# Designing an antibody Fv against a bacterial DUF2249 domain-containing protein

Target, the DUF2249 domain-containing protein: MNQQTFRANIDVRSIRPQERHPLIFRTFYELEPGEALLLTNDHDPKPLYYQFQQEQGENFNWQYLEEGPEIWQVQISKLG

Starting Fv: VH: QVQLVQSGAEVKKPGSSVKVSCKASGGSIRYYGISWVRQAPGQGLEWMGGILPVLDRINYAQKFQGRVTITADESTSTAYMELSSLRSEDTAVYYCARSAGFYDAFGFWGQGTLVTVSS VL: DIVMTQSPDSLAVSLGERATINCKSSQSLTYDNGKYYFLAWYQQKPGQPPKLLIYWASIRNSGVPDRFSGSGSGTDFTLTISSLQAEDVAVYYCQQFFSLPFTFGQGTKVEIK

Predicted starting complex, target first:
């Protein structure tokens, strides 16, 4: 099992909607390969997942750690 | 709140070049998609290309490949679009627009820059 | 390139009545046939830049009145203004942000009848 290092914990429930995705992408871009961020949300962040697929291709990993119904947590890892 | 402020209107002759600036007030452009969209008089919107500065990622619409250059200066929070070999059909309002990532909707738009190409 | 086709090119609607604008993409705007599509709607008034109304096909942008809604799936999308107001007279554009180059529909002019 690969060991992951969390560089940041982002709980978007306390962040204004318009600031959420920019903060997440900024945090991801600043990760080193092998590092990860932890995202906490009040719903399945599916649009964000689709953006990562388009922008990052195979350079990221997306792992649900908690799947609701009230709290969603996703580990987003930088690969490569 | 972010504002995108563009350089002023320009009148150009065919065959020349124009460089339009787009300054973001209230924040860095490093982590955002900055795109250029033009609109000829009475016409629709046409995406020309865009830049994501943090990745040094630049994409151009094929129609403009070879004539358009998009750059960013993060120290001044300013993006630039230069269009060369101007023709009369390049007469348009040129907008810059910001998106949260490169593949996202354009949430913020500059006021537009009218470029008129006439002999 | 993904072609975005709007219909109608223009429409006249009485104040307080429903306005419906359709947009069709030449190919899918998502990875699956789920809830979220790489599609936006913009409003543009004369002499102004476009203003984002709807993104991801159905999510209303901050500050946009709730009479504006977006829907659709597959390749067929709709912008609805449930009760047209005088300030809604504008040109409306759909736009895909799924594949490069990003492309817009030709626009739909909405007027008061």
């Amino acid at each position: 099992m690969n060991q992951q290092t969390f560089r940041a914990n982002i709980d978007v429930r306390s962040i204004r909607p318009q600031e959420r995705h920019p903060l997440i992408f900024r945090t991801f871009y600043e990760l080193e390969p092998g590092e990860a961020l932890l995202l906490t949300n009040d719903h399945d962040p599916k649009p964000l997942y689709y953006q990562f697929q388009q922008e990052q291709g195979e350079n990221f990993n997306w792992q649900y750690l908690e799947e609701g119904p009230e709290i969603w947590q996703v580990q987003i890892s930088k690969l490569g | 709140q972010v504002q995108l402020v563009q350089s002023g209107a320009e009148v150009k002759k065919p065959g020349s070049s124009v460089k339009v600036s787009c300054k973001a007030s209230g924040g860095s452009i490093r982590y955002y998609g900055i795109s250029w969209v033009r609109q000829a008089p009475g016409q629709g919107l046409e995406w020309m290309g865009g830049i994501l500065p943090v990745l040094d990622r630049i994409n151009y619409a094929q129609k403009f490949q070879g004539r358009v250059t998009i750059t960013a200066d993060e120290s001044t929070s300013t993006a630039y679009m230069e269009l060369s070999s101007l023709r009369s059909e390049d007469t348009a309002v040129y907008y810059c627009a910001r998106s949260a990532g490169f593949y996202d909707a354009f949430g913020f738009w500059g006021q537009g820059t009218l470029v008129t190409v006439s002999s | 390139d993904i072609v975005m086709t709007q219909s109608p090119d223009s429409l006249a609607v009485s104040l307080g009545e429903r306005a419906t604008i359709n947009c069709k993409s030449s190919q899918s705007l998502t990875y699956d046939n789920g809830k979220y599509y790489f599609l936006a709607w913009y409003q543009q008034k004369p002499g102004q830049p476009p203003k984002l109304l709807i993104y991801w096909a159905s999510i209303r942008n901050s500050g946009v009145p709730d009479r504006f809604s977006g829907s659709g799936s597959g390749t067929d999308f709709t912008l609805t203004i449930s009760s047209l107001q005088a300030e809604d007279v504008a040109v409306y554009y759909c736009q895909q942000f799924f594949s490069l180059p990003f492309t817009f529909g030709q626009g739909t002019k909405v007027e008061i009848k």

All structures and outcomes here are computed predictions, untested by experiment. Numbering is sequential along each chain; H: and L: mark the antibody's heavy and light chains, and unprefixed residues are the target's.

1. H:Val54 rests against Tyr29, H:Ala100 against Pro22, and L:Trp56 against Pro47, Tyr50 and Gln51. L:Tyr31 touches Tyr50 and Gln53 and hydrogen-bonds to Gln54. Is H:V54M + H:A100S + L:Y31F + L:W56S a gain-of-affinity combination? No, predicted affinity falls sharply. The variant cannot be placed reliably, so its contacts are unknown, but losing the broad tryptophan ring may contribute.

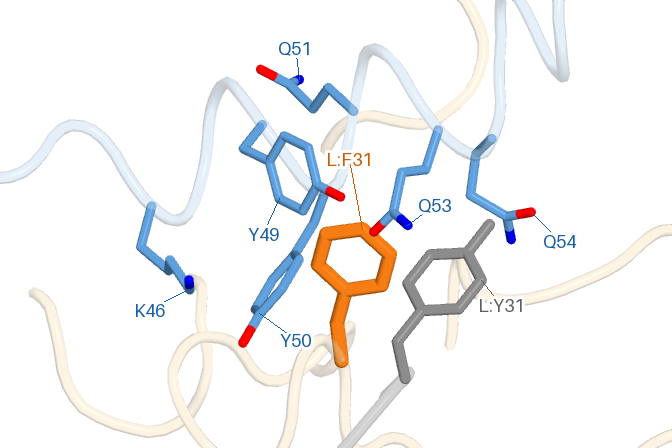
L:Y31F overlaid on the earlier pose, with the old side chain gray, the new orange, and target residues, including Tyr50 and Gln54, blue. Here and below, any dashes link polar atoms that lie close in one sampled model; the text follows the consensus of the predictions, so the two can differ.

2. H:Arg57 grazes Glu55, H:Asp104 and the H:Tyr103 backbone hydrogen-bond to Gln51, and both H:Tyr103 and L:Tyr31 meet Gln54. How does H:R57H + H:Y103H + H:D104N + L:Y31F change affinity? It probably lowers it greatly. No dependable structure emerges; the polar contacts around Gln51 and Gln54 may be disturbed.

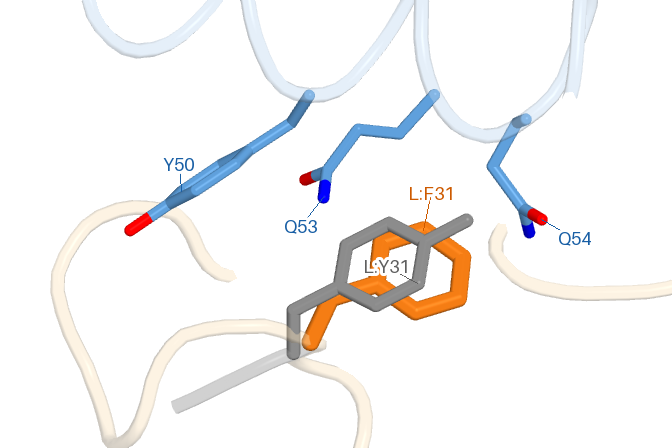
L:Y31F on the earlier pose, beside Tyr50, Gln53 and Gln54.

3. H:Val54 touches Tyr29, L:Tyr31 and L:Trp56 share Tyr50, and the L:Phe98 backbone bonds to Gln54. Is H:V54M + L:Y31T + L:W56V + L:F98Y a gain or a loss for binding? A large predicted loss. The geometry is unresolved, but two smaller side chains could leave Tyr50 poorly covered.

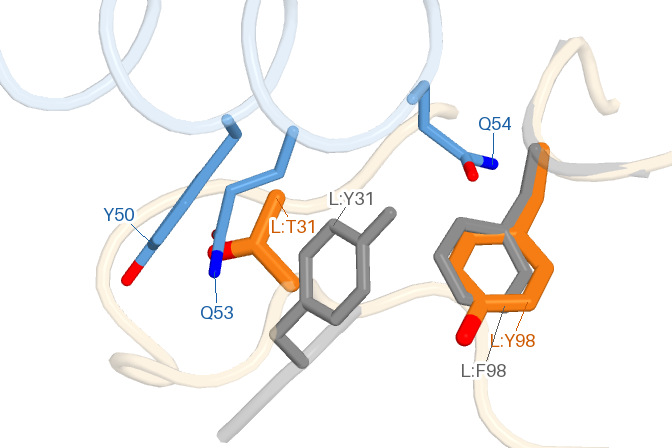
L:Y31T + L:F98Y on the earlier pose, near Tyr50 and Gln54.

4. H:Tyr31 lies against Arg26 and Tyr29 and hydrogen-bonds to Glu30. L:Tyr31, L:Tyr36 and L:Phe38 surround Tyr50. Does the antibody bind better with H:Y31K + L:Y31R + L:Y36G + L:F38L? No, much worse in the prediction, with no settled placement. Removing four aromatic rings probably strips away considerable packing surface.

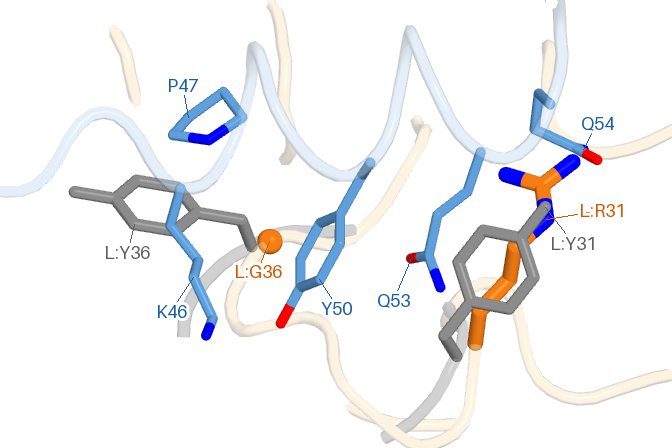
L:Y31R + L:Y36G on the earlier pose, near Pro47, Tyr50 and Gln54.

5. H:Val54 meets Tyr29, H:Ala100 meets Pro22, L:Asp32 hydrogen-bonds to Tyr50, and L:Tyr36 covers Lys46, Pro47 and Tyr50. Does H:V54L + H:A100Q + L:D32S + L:Y36E sacrifice binding strength? Yes, computed strength drops steeply. New contacts are uncertain, but glutamate may replace a flat ring poorly, even near a lysine.

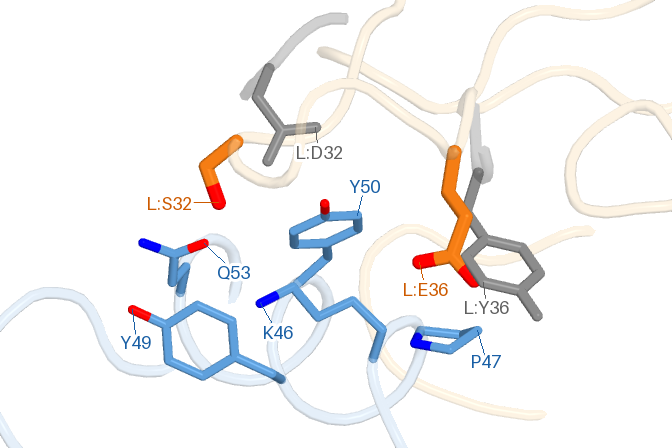
L:Y36E + L:D32S on the earlier pose, beside Lys46, Pro47 and Tyr50.

6. H:Tyr31 bonds to Glu30, L:Tyr31 to Gln54 and the H:Phe102 backbone to Glu55, while H:Ala100 touches Pro22. Would you agree that H:Y31Q + H:A100M + H:F102N + L:Y31V makes a better binder than the current lead? Disagree; modelled binding is far worse. Without a reliable structure, lost aromatic packing and crowding at Pro22 remain guesses.

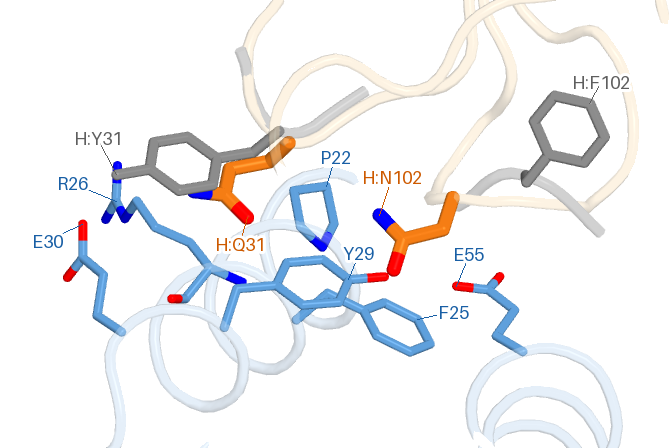
H:Y31Q + H:F102N on the earlier pose, with Arg26, Glu30 and Glu55.

7. H:Tyr32 touches Pro22, H:Leu52 brushes Tyr29, and L:Tyr31 and L:Tyr36 contact Tyr50. Does H:Y32E + H:L52F + L:Y31E + L:Y36F bring a gain in affinity? No, it reduces predicted affinity. The arrangement is uncertain, though burying charged glutamates where tyrosines sat could be costly.

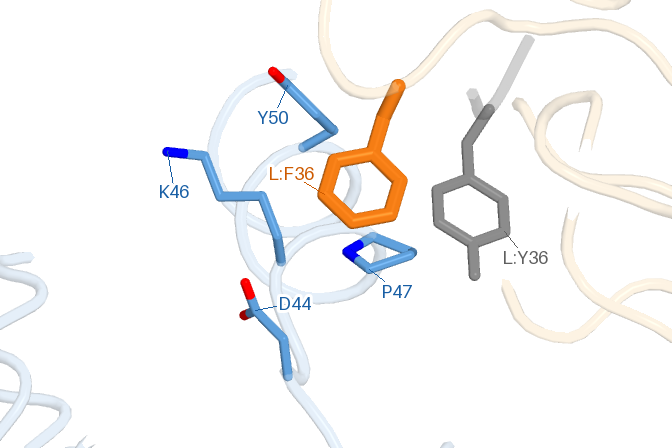
L:Y36F beside Lys46, Pro47 and Tyr50.

8. H:Tyr31 bonds to Glu30, H:Ala100 adjoins Pro22, and L:Tyr31 and L:Tyr36 lean on Tyr50. How does H:Y31W + H:A100M + L:Y31N + L:Y36M change affinity? It probably lowers it substantially. No trustworthy pose shows why, although tryptophan, while aromatic, lacks tyrosine's hydrogen-bonding hydroxyl.

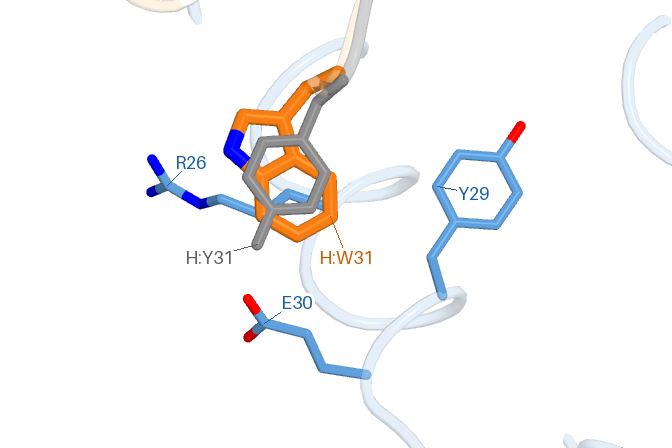
H:Y31W on the earlier pose, near Arg26, Tyr29 and Glu30.

9. H:Ala100 contacts Pro22, L:Tyr31 and L:Asp32 engage Tyr50, and L:Ile59 has no lasting target partner. Is H:A100S + L:Y31I + L:D32N + L:I59F a gain or a loss? Seemingly a loss in computed binding. Its contacts are unresolved, so no single substitution can be blamed.

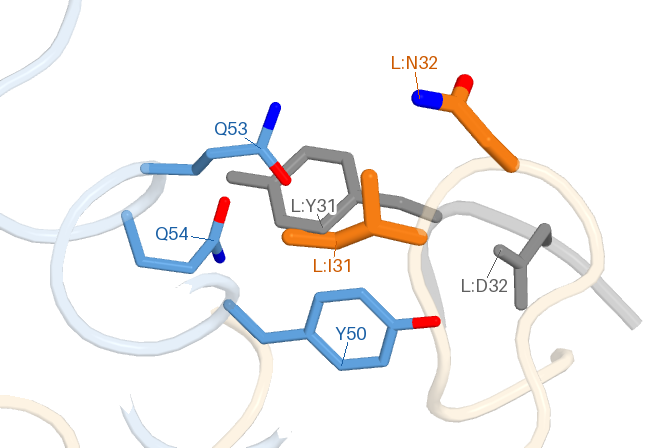
L:Y31I + L:D32N beside Tyr50, Gln53 and Gln54.

10. H:Tyr32 meets Pro22, the H:Phe102 backbone bonds to Glu55, and L:Tyr31 and the L:Phe98 backbone bond to Gln54. Does the antibody bind better with H:Y32F + H:F102Y + L:Y31M + L:F98D? No, it is expected to bind far worse. Placement is unclear; aspartate for phenylalanine, the most drastic chemical change, is one suspect.

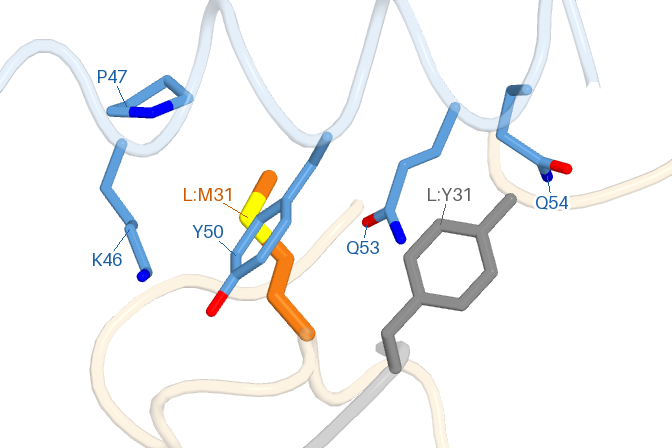
L:Y31M on the earlier pose, near Tyr50, Gln53 and Gln54.

11. H:Tyr31 spans Arg26, Tyr29 and Glu30, while L:Tyr31, L:Tyr36 and L:Phe38 cluster around Tyr50. Does H:Y31I + L:Y31L + L:Y36I + L:F38L sacrifice binding strength? Yes, much predicted strength is lost, and no clear pose remains. Hydrophobicity alone apparently cannot replace all four rings.

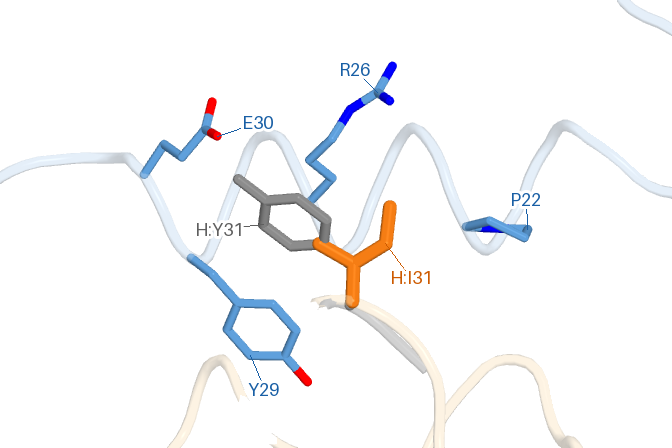
H:Y31I on the earlier pose, beside Arg26, Tyr29 and Glu30.

12. H:Leu55 touches Tyr29 and L:Tyr31 bonds to Gln54, while H:Gly107 and L:Gly34 make no regular target contact. Would you agree that H:L55Q + H:G107K + L:Y31I + L:G34S beats the current lead, still the starting design? Agree; modelled binding is far better, and this becomes the current lead. H:Gln55 stays against Tyr29, and H:Lys107 brushes Pro17 and Gln18. L:Ile31 covers Tyr50, Gln53 and Gln54 without the hydrogen bond, and L:Ser34 joins it against Tyr50. Elsewhere, H:Arg57 gains a salt bridge to Glu55, and H:Ala100 gains His21 packing and a backbone bond to Gln51. The H:Asp104–Gln51 and L:Asp32–Tyr50 bonds disappear, as does L:Trp56's contact with Gln51. The gain may reflect an interface-wide resettling, with no substitution individually creditable.

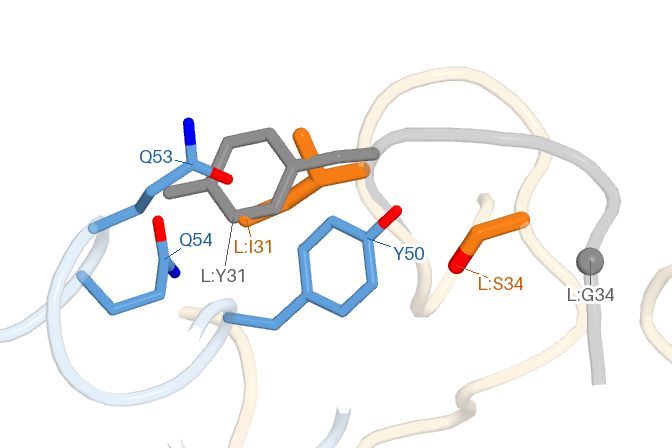
L:Y31I + L:G34S beside Tyr50, Gln53 and Gln54.

13. H:Tyr31 bonds to Glu30, H:Lys107 grazes Pro17 and Gln18, and L:Ile31 and L:Ser34 rest against Tyr50. Is H:Y31K + H:K107S + L:I31Y + L:S34D a gain-of-affinity combination? No, predicted affinity falls sharply. H:Ser107 loses touch with the target, yet H:Lys31 forms a salt bridge with Glu30. Hydrogen bonds also link L:Tyr31 to Gln54, L:Asp34 and L:Asp32 to Tyr50, and H:Tyr32 to Arg26. These contacts do not explain the loss; perhaps they fail to repay the cost of shedding water.

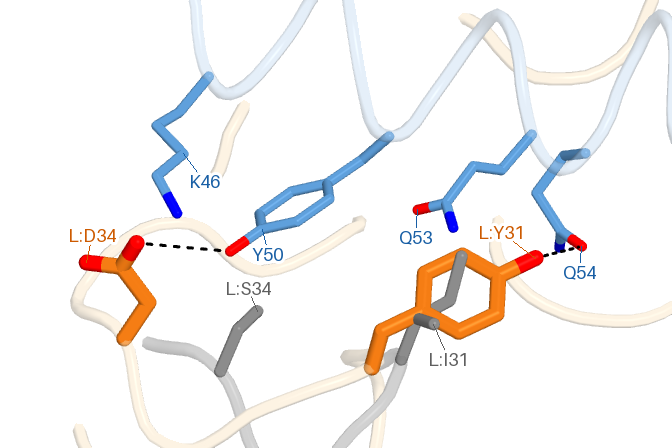
L:I31Y + L:S34D near Lys46, Tyr50 and Gln54.

14. H:Tyr31 and H:Gln55 share Tyr29. H:Tyr103 lies against Gln54 with backbone bonds to Gln51 and Glu55, while L:Ile59 lacks a stable contact. How does H:Y31W + H:Q55F + H:Y103K + L:I59L change affinity? It probably lowers it greatly. The complex is poorly defined, but two bulkier side chains might crowd Tyr29.

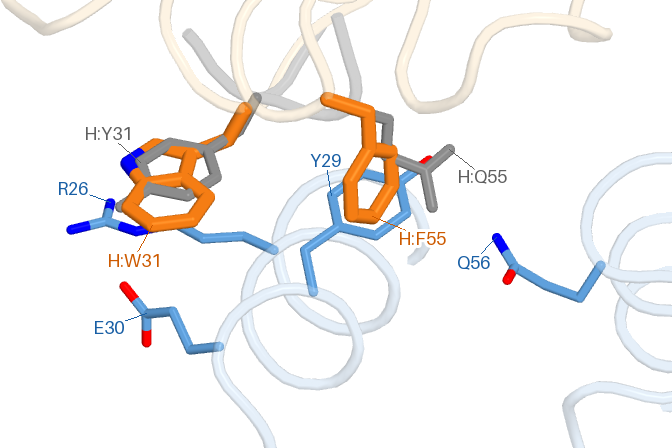
H:Y31W + H:Q55F with Arg26, Tyr29, Glu30 and Gln56.

15. H:Ala100 contacts His21, Pro22 and Gln51, H:Gly101 skims Tyr29 and Glu55, and L:Ile31 and L:Tyr36 meet Tyr50. Is H:A100G + H:G101R + L:I31R + L:Y36F a gain or a loss? A large loss in computed binding, without a dependable pose. Two long, charged arginines may be hard to accommodate.

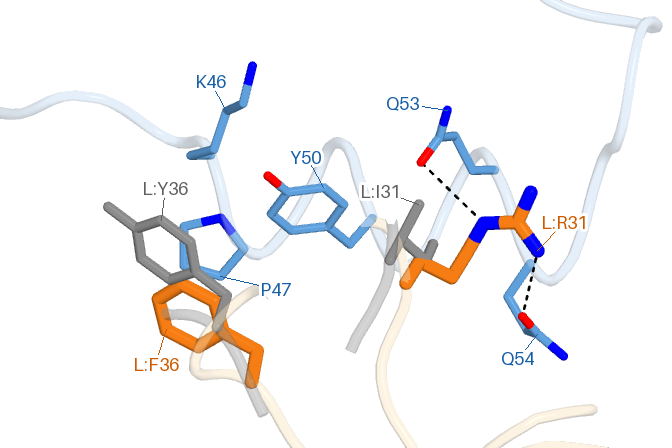
L:I31R + L:Y36F near Lys46, Tyr50 and Gln54.

16. The H:Phe102 backbone bonds to Glu55, while H:Ser28, L:Asp32 and L:Lys35 have no persistent target contact. Does the antibody bind better with H:S28T + H:F102L + L:D32N + L:K35G? Yes, predicted binding improves, and all four substitutions are kept. H:Leu102 preserves the backbone bond, which needs no ring. H:Thr28 brushes Arg26, and L:Asn32 and L:Gly35 remain unengaged. H:Asp104 gains packing against Gln51, while Glu55 loses its H:Arg57 salt bridge and H:Tyr103 backbone bond. These shifts do not clearly explain the improvement.

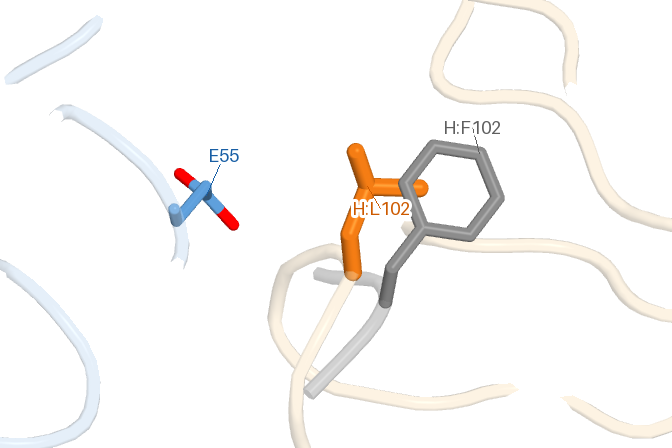
H:F102L beside Glu55.

The best design combines the substitutions of trials 12 and 16: VH: QVQLVQSGAEVKKPGSSVKVSCKASGGTIRYYGISWVRQAPGQGLEWMGGILPVQDRINYAQKFQGRVTITADESTSTAYMELSSLRSEDTAVYYCARSAGLYDAFKFWGQGTLVTVSS VL: DIVMTQSPDSLAVSLGERATINCKSSQSLTINNSGYYFLAWYQQKPGQPPKLLIYWASIRNSGVPDRFSGSGSGTDFTLTISSLQAEDVAVYYCQQFFSLPFTFGQGTKVEIK

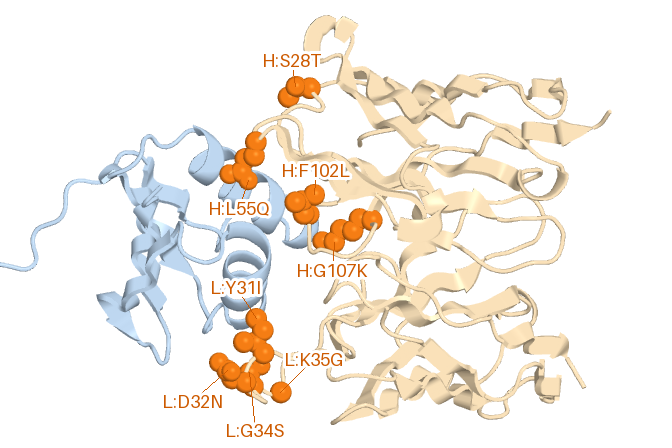
The final complex, with the target pale blue, the binder pale orange and side chains that differ from the start as orange spheres.

This design is predicted to bind far better than the start, with moderate confidence in its interface. Because substitutions always come in groups, preferences at single positions are inferences.

Around the helix bearing Tyr50 and Gln54, the predictions favor aromatic L:Tyr36, L:Phe38 and L:Trp56, alongside branched L:Ile31 and small L:Ser34. Around Tyr29, they favor H:Tyr31, which both packs and bonds to Glu30, supported by aliphatic H:Leu52 and H:Val54 and by polar H:Gln55, which also bonds to Gln56. Small H:Ala100 fits against His21 and Pro22. Antibody backbone bonds link H:Ala100 and H:Tyr103 to Gln51, H:Leu102 to Glu55, and L:Phe98 to Gln54, while H:Arg57 bonds to the backbone of Glu55.

The predictions disfavor combinations that remove several contact rings, replace H:Tyr31, H:Ala100 or L:Tyr36, or put a charge in place of L:Ile31. Extra hydrogen bonds and salt bridges alone do not assure better predicted binding.